# Mutating a nanobody against ribosomal protein uL23

The target was bacterial large ribosomal subunit protein uL23.

Target sequence: MGREIYLEDVILRPVLSEKTWRGMEEGKYTFEVAADAGKNEIRTAVEGLFGVKVERVWVMNRSGKPRRTRLDRRHGRTRGERRAIVQLAPGHKIDIVG

Starting nanobody, numbered sequentially along the chain: QLQLVESGGGLVQAGGSLRLSCTASGSGYTTGWFRQGPGKEREFVASINVLTGRTYYVDSVKGRFTISRDNAKNTLYLQMNSLKSEDTAVYYCAAGSTMRRHDYDHWGKGTRVTVSS

Predicted complex (target, then binder):
Amino acid sequence: MGREIYLEDVILRPVLSEKTWRGMEEGKYTFEVAADAGKNEIRTAVEGLFGVKVERVWVMNRSGKPRRTRLDRRHGRTRGERRAIVQLAPGHKIDIVG
Amino acid sequence: QLQLVESGGGLVQAGGSLRLSCTASGSGYTTGWFRQGPGKEREFVASINVLTGRTYYVDSVKGRFTISRDNAKNTLYLQMNSLKSEDTAVYYCAAGSTMRRHDYDHWGKGTRVTVSS
Repeated sequence: MGREIYLEDVILRPVLSEKTWRGMEEGKYTFEVAADAGKNEIRTAVEGLFGVKVERVWVMNRSGKPRRTRLDRRHGRTRGERRAIVQLAPGHKIDIVG
Repeated sequence: QLQLVESGGGLVQAGGSLRLSCTASGSGYTTGWFRQGPGKEREFVASINVLTGRTYYVDSVKGRFTISRDNAKNTLYLQMNSLKSEDTAVYYCAAGSTMRRHDYDHWGKGTRVTVSS
């Protein structure tokens, strides 16, 4: 019906880097998320997908690369991405890489 | 490059069983099976989320088909039991780079399954 949102449509993939690996030692996990995902939606999806409790969510948008077109060179950018950092409650963890 | 190779298709009598395999040379976060019957559009059959193990099935195969994955072998399986003539199709393995169930980037060439009455 109207808005059927799968949890996998909210949390798209983990973001893996040296920095995010360090964050996981502190219970922080970074994900690419849907462009329109809000903090509550992200919390619900992480808790539902991974069976964990989330203490806090931060969201951030990363700018896309600038680009030019013949018609509107002032405003062309590639699609940016939205990320979230999720702090899990003590004792909770997610096994990101099998 | 990511390559998907299906195997295990064949001719089987109604009520029988067959196990399909799909070997991949890389990883996505969603893997699944689709099928295309004669004169029909390709349809979703089953998927498994690589990170969570969550599985999804089309209603017509629930209770009869089981999707699974061997992470060590990077191999996706579809166990098909209680086969019916309407299960006759070319079965395709698919993989996506996100956990989205409908966002598949790579497809195998397919393996034919024929169920005779």

All structures and binding effects here came from computation, and none was measured.

## Design 1: T52V, T98D and H102L

In the starting nanobody, T52 in CDR2 rested against target L49 and F50. In CDR3, T98 lay against target L12, while H102 had no steady partner. Mutating them to valine, aspartate and leucine, respectively, was predicted to weaken binding greatly, so the starting design remained the incumbent.

No reliable binding pose emerged. Losing the hydroxyl at 52 or placing a charge beside target L12 could have hurt, but this design could not separate the effects.

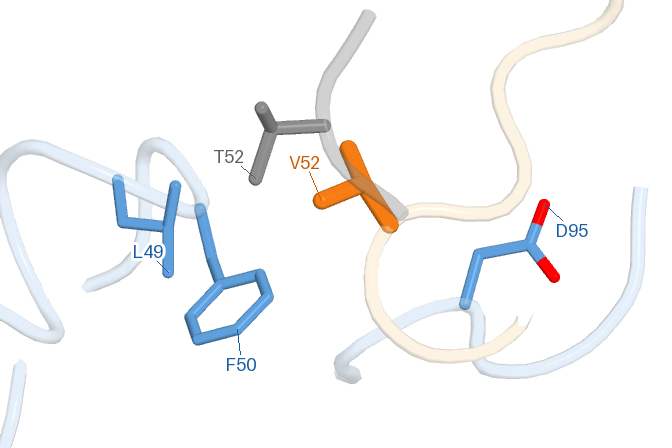
T52V is shown with target L49, F50 and D95, with the old side chain gray, the new one orange and target residues blue. These views use one predicted model apiece and draw its polar contacts as dashes; only those that persist from model to model count as bonds in the text.

## Design 2: G28A

Binder G28, a CDR1 residue with no consistent target contact, became alanine. Predicted affinity was higher, and this design became the incumbent.

A28 made no steady contact either, but two interactions appeared elsewhere: binder R54 hydrogen-bonded to the backbone of target G48, and binder R101 formed a salt bridge with target E8. Alanine restricts the backbone more than glycine does, so it may have helped indirectly by settling the loop.

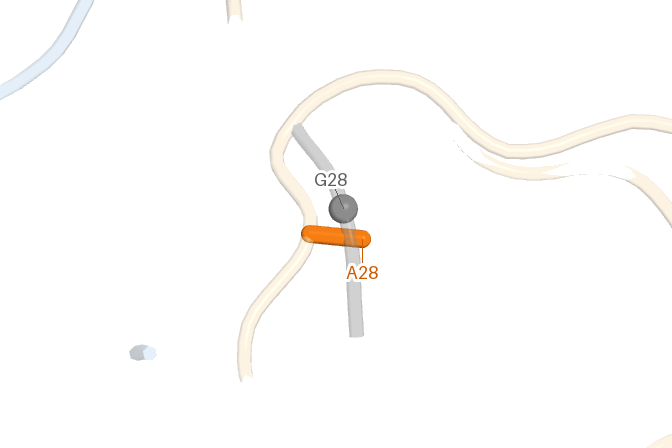
G28A is shown with no target residue close enough to draw.

## Design 3: D103E

Glutamate replaced binder D103, a CDR3 residue without a steady target partner. Predicted affinity was essentially unchanged, and the mutation was not kept.

E103 did not engage the target either. An extra methylene with the same charge probably mattered little outside the contact surface.

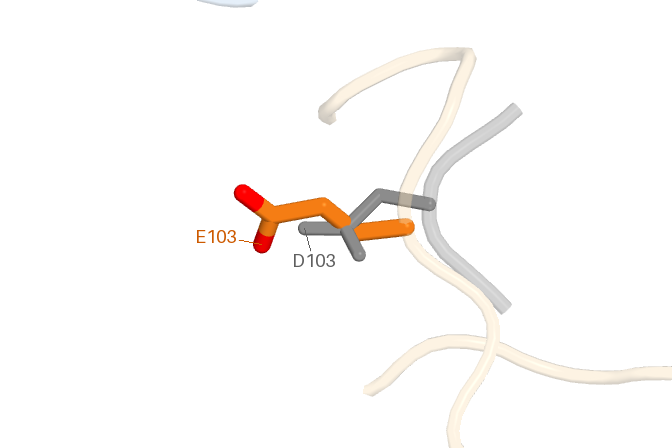
D103E appears alone, with no target residue near enough to include.

## Design 4: V50I, Y56W and S97N

This design enlarged binder V50 and Y56 in the CDR2 region and S97 in CDR3, which only grazed target V97, E8 and R13, respectively. It was predicted to bind far worse than the incumbent.

The nanobody could not be placed with confidence. Light contact need not mean spare room, so crowding was plausible, though no single mutation could be blamed.

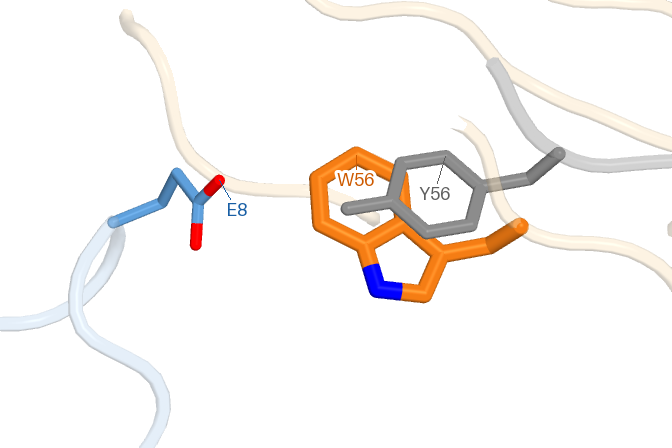
Y56W is shown beside target E8.

## Design 5: R100H

Binder R100 in CDR3 formed a salt bridge with target D9 and leaned on target L12. With histidine there, predicted affinity was much lower than the incumbent's.

The resulting pose was uncertain. Histidine is shorter than arginine and mostly uncharged at neutral pH, so it probably could not maintain the pairing with D9.

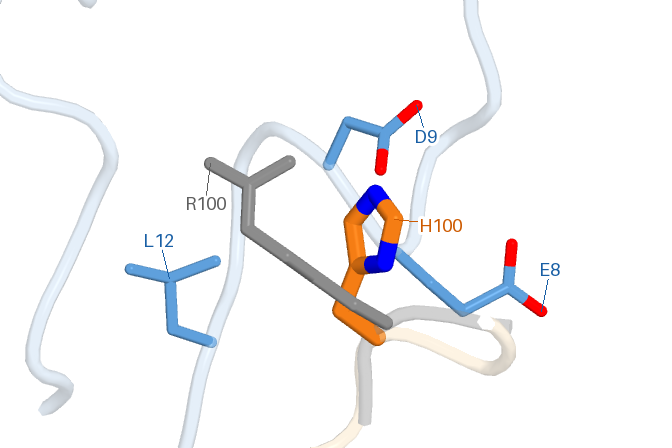
R100H is laid onto the earlier design's pose, with target E8, D9 and L12.

## Design 6: A28H, T52Q and R54N

Histidine replaced binder A28, which had no steady partner, and glutamine replaced T52, which touched target L49 and F50. Asparagine replaced R54, the hydrogen-bond donor to the backbone of target G48. The combination was far inferior to the incumbent by the score.

No dependable complex was predicted. A longer polar side chain may have suited the hydrophobic L49/F50 patch poorly, although the other mutations could also have contributed.

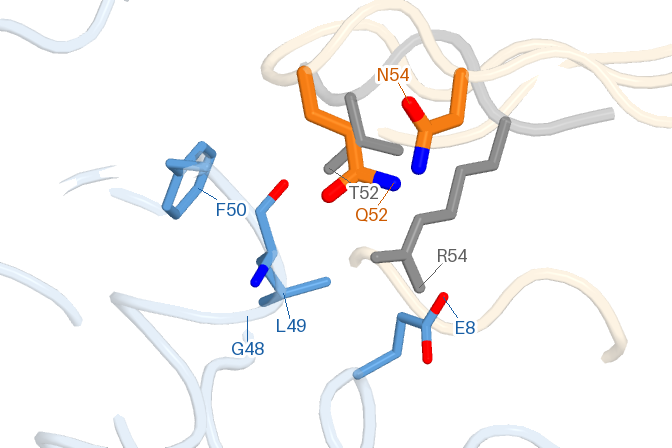
T52Q and R54N are shown with target E8, G48, L49 and F50.

## Design 7: S27N, T98W and R100H

Binder S27 in CDR1, which lacked a stable contact, became asparagine. T98 and R100 became tryptophan and histidine; both had touched target L12, and R100 had also paired with target D9. Together, the mutations were predicted to weaken binding sharply.

The new contacts could not be established. R100H had been damaging alone and might have accounted for the loss, so little could be learned about the other two.

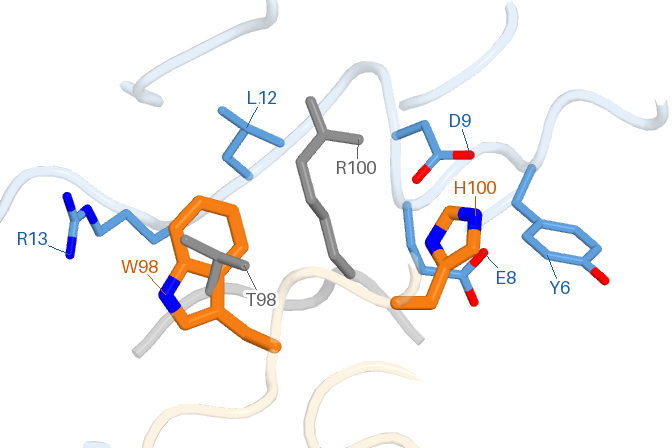
T98W and R100H are overlaid on the earlier design's pose, with target Y6, E8, D9, L12 and R13.

## Design 8: T52M

Methionine alone was introduced at binder T52, which sat against target L49 and F50. This design was predicted to bind much worse than the incumbent.

It had no convincing pose. Methionine might seem a natural match for leucine and phenylalanine, but the site apparently depended on threonine's compact shape, its hydroxyl, or both.

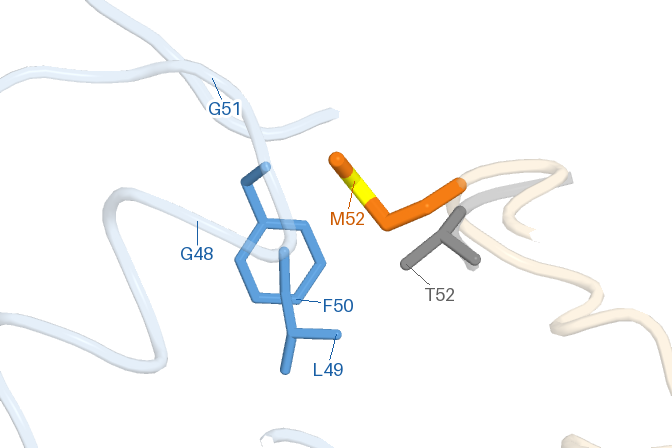
T52M is shown with target G48, L49, F50 and G51.

## Design 9: R101E

This mutation reversed the charge of binder R101, a CDR3 residue that lay against target Y6 and E8 and formed a salt bridge with the latter. Predicted affinity fell far below the incumbent's.

The binding geometry became unreliable. Glutamate likely replaced attraction with repulsion near the acidic target pair E8 and D9.

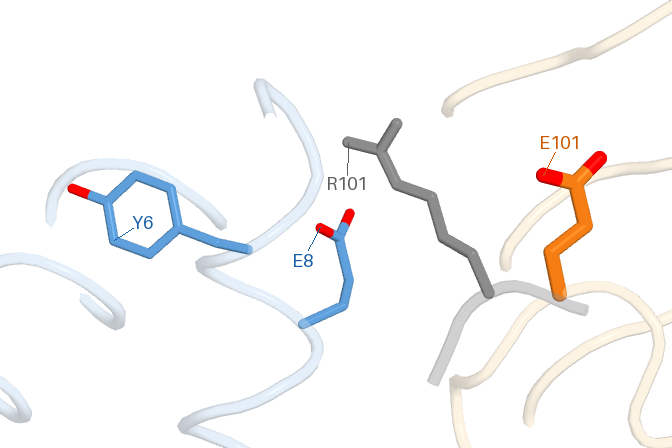
R101E is shown beside target Y6 and E8.

## Design 10: R100Y

Tyrosine took the place of binder R100, the partner of target D9 and L12. By the score, the result was greatly inferior to the incumbent.

No trustworthy pose was found. An aromatic ring could in principle cover leucine, but it offers no positive charge for D9, and its rigid shape may have fitted poorly.

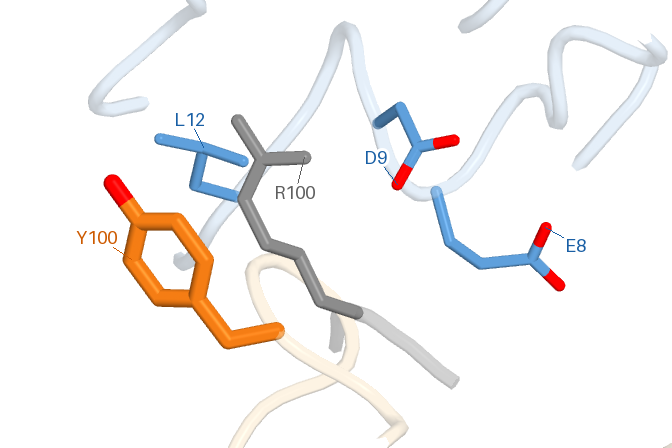
R100Y is placed on the earlier design's pose, with target E8, D9 and L12.

## Design 11: R100K

Binder R100 became lysine, preserving the positive charge at the position that paired with target D9 and touched target L12. The mutation was predicted to weaken binding severely.

K100 still contacted D9 and L12, but its salt bridge was absent, and the one between binder R101 and target E8 disappeared too. Charge alone was evidently insufficient. Arginine's longer reach and flat, hydrogen-bonding guanidinium group may have held this stretch of CDR3 in position for both bridges.

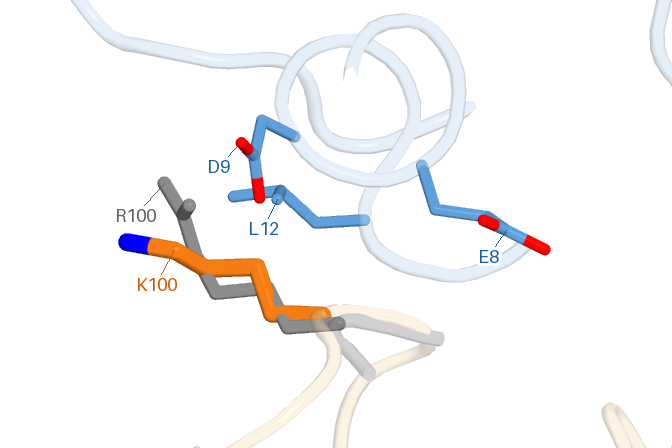
R100K is shown with target E8, D9 and L12.

## Design 12: A28G, T31L and N49V

In the binder's CDR1 region, A28 reverted to glycine and T31 became leucine; neither had steadily touched the target. N49 in CDR2, which brushed target E8, became valine. Predicted affinity was far lower than the incumbent's.

The complex was too uncertain to interpret. The reversion presumably surrendered the earlier alanine benefit, and valine may have disturbed CDR2, but the individual effects were unresolved.

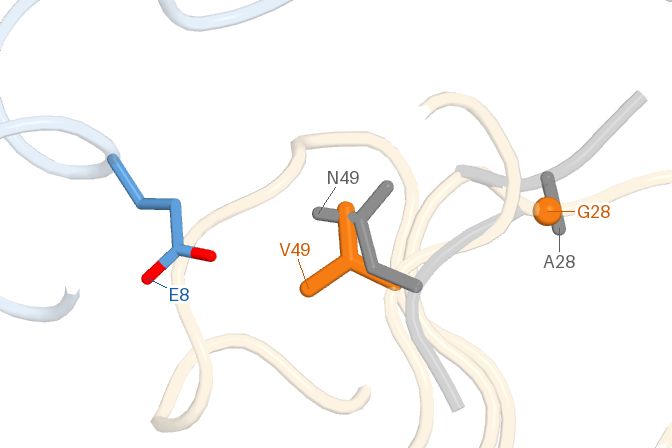
N49V and A28G are shown with target E8.

## Design 13: T52V

Valine was tested by itself at binder T52, next to target L49 and F50. The design was predicted to bind far worse than the incumbent.

No well-defined pose resulted. Valine is nearly threonine's shape, with a methyl in place of the hydroxyl, so the loss pointed to that hydroxyl. It may have supported the CDR2 conformation, since no hydrogen bond to the target explained its importance.

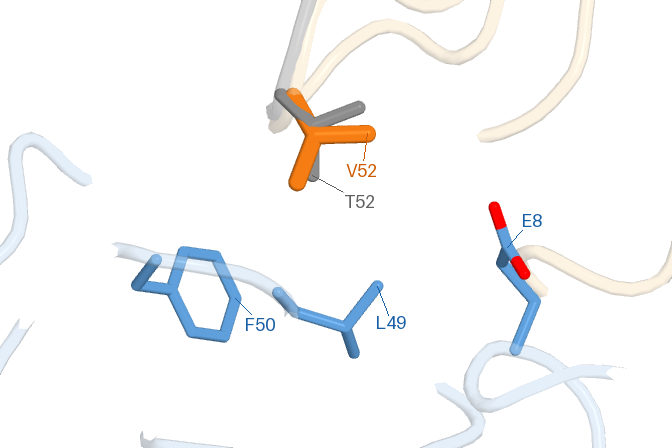
T52V is shown with target E8, L49 and F50.

## Design 14: N49G, R54L and R100G

Glycine replaced both binder N49, which lightly touched target E8, and R100, which engaged target D9 and L12. Leucine replaced R54, which bonded to the backbone of target G48. This set was far inferior to the incumbent by the score.

Its placement on the target was doubtful. Removing the R100 side chain was the likeliest cause, given the single mutations there, and two new glycines may also have loosened the loops.

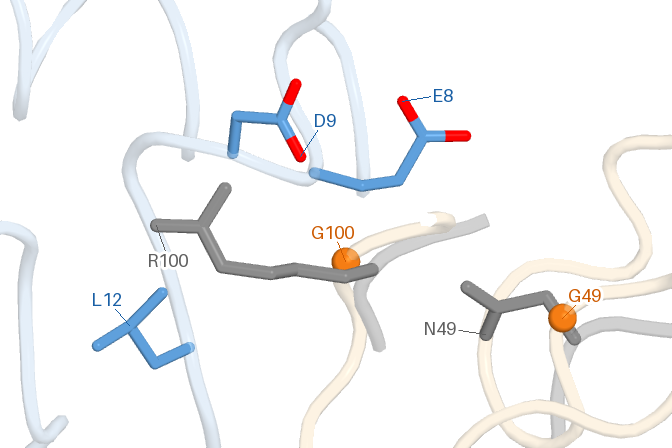
R100G and N49G are shown with target E8, D9 and L12.

## Design 15: V50I, T52L and T98E

Binder V50 skimmed target V97, T52 met target L49 and F50, and T98 rested on target L12. Changing them to isoleucine, leucine and glutamate, respectively, gave much lower predicted affinity.

No contacts could be assigned with confidence. Leucine lacked the hydroxyl that seemed important at 52, and glutamate brought a charge toward hydrophobic L12. Either could have hurt, and a contribution from V50I could not be excluded.

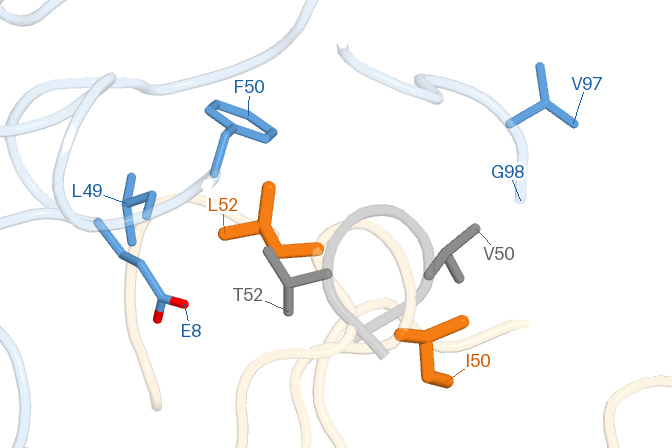
T52L and V50I are shown with target E8, L49, F50, V97 and G98.

## Design 16: T31L, R54S and H102Y

Binder T31 and H102, neither in steady contact with the target, became leucine and tyrosine. R54, hydrogen-bonded to the backbone of target G48, became serine. The design was predicted to bind better and became the incumbent, carrying these mutations forward alongside G28A.

L31 and S54 had no stable target contacts, and Y102 only brushed target Y6, so the contacts did not readily explain the gain. The R54 hydrogen bond was dispensable in this combination. Better packing within the nanobody was possible, but no mutation could be credited individually.

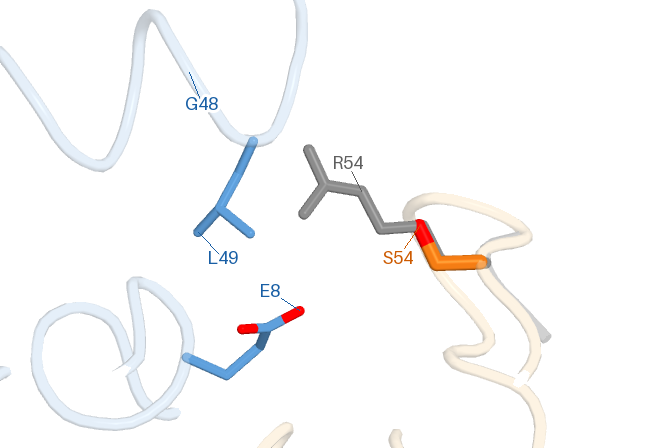
R54S is shown with target E8, G48 and L49.

## Design 17: Y29T, R100K and R101L

Threonine replaced binder Y29 in CDR1, which lay against target R13 and P14. Lysine replaced R100, the partner of target D9 and L12, and leucine replaced R101, the partner of target Y6 and E8. Relative to the new incumbent, these mutations were predicted to weaken binding greatly and were discarded.

No credible pose remained. R100K had already been costly alone, leucine could not form the E8 salt bridge, and losing the tyrosine ring may have reduced packing further.

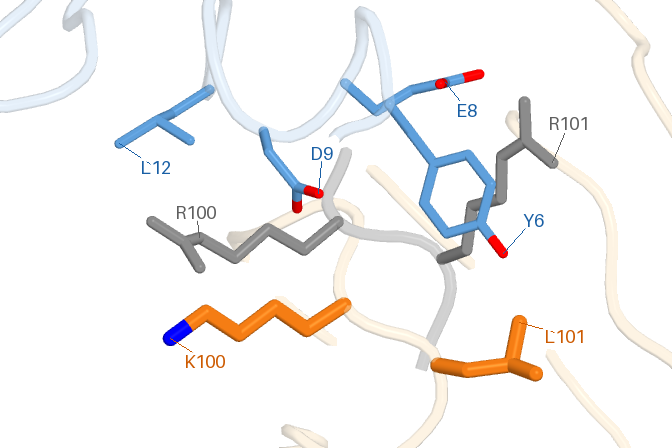
R100K and R101L are laid onto the earlier design's pose, with target Y6, E8, D9 and L12.

## The final design: G28A, T31L, R54S and H102Y

Design 16 was the best overall. Its predicted affinity was far higher than the starting nanobody's, and its interface was modelled with moderate confidence.

Final sequence: QLQLVESGGGLVQAGGSLRLSCTASGSAYTLGWFRQGPGKEREFVASINVLTGSTYYVDSVKGRFTISRDNAKNTLYLQMNSLKSEDTAVYYCAAGSTMRRYDYDHWGKGTRVTVSS

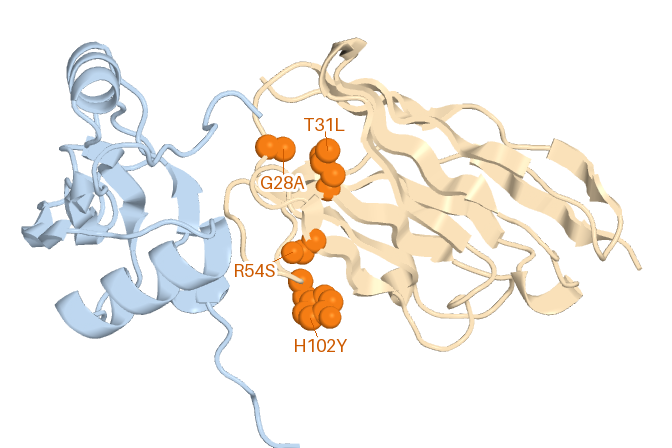
The whole final complex is shown with the target pale blue, the binder pale orange and side chains that differ from the start as orange spheres.

## What the predictions favored against uL23

The predictions favored arginines at binder positions 100 and 101, facing the target's acidic patch. R100 paired with target D9 and covered L12, and even lysine could not replace it. R101 paired with target E8 and touched Y6, although only a charge reversal was tested there alone.

Against target L49 and F50, the preferred residue at binder position 52 was threonine. Valine and methionine each sharply lowered predicted affinity despite the hydrophobic surroundings.

Binder M99 contacted target E8, I11, L12 and F50 and made a backbone-to-backbone hydrogen bond with L12. Binder L51 met target P14, F50 and I96, and the nanobody's framework residue N71 touched target G98. These three were never mutated, so their preferences remained unknown. Binder Y29, on target R13 and P14, and binder T98, on target L12, changed only in losing combinations, which made keeping the aromatic ring and the small uncharged side chain a cautious choice.

The predicted gains came from outside this core, through A28 and the combination of L31, S54 and Y102. Overall, the predictions favored varying the binder's periphery while avoiding replacement of R100, negative charge at 101, and larger or purely hydrophobic side chains at 52.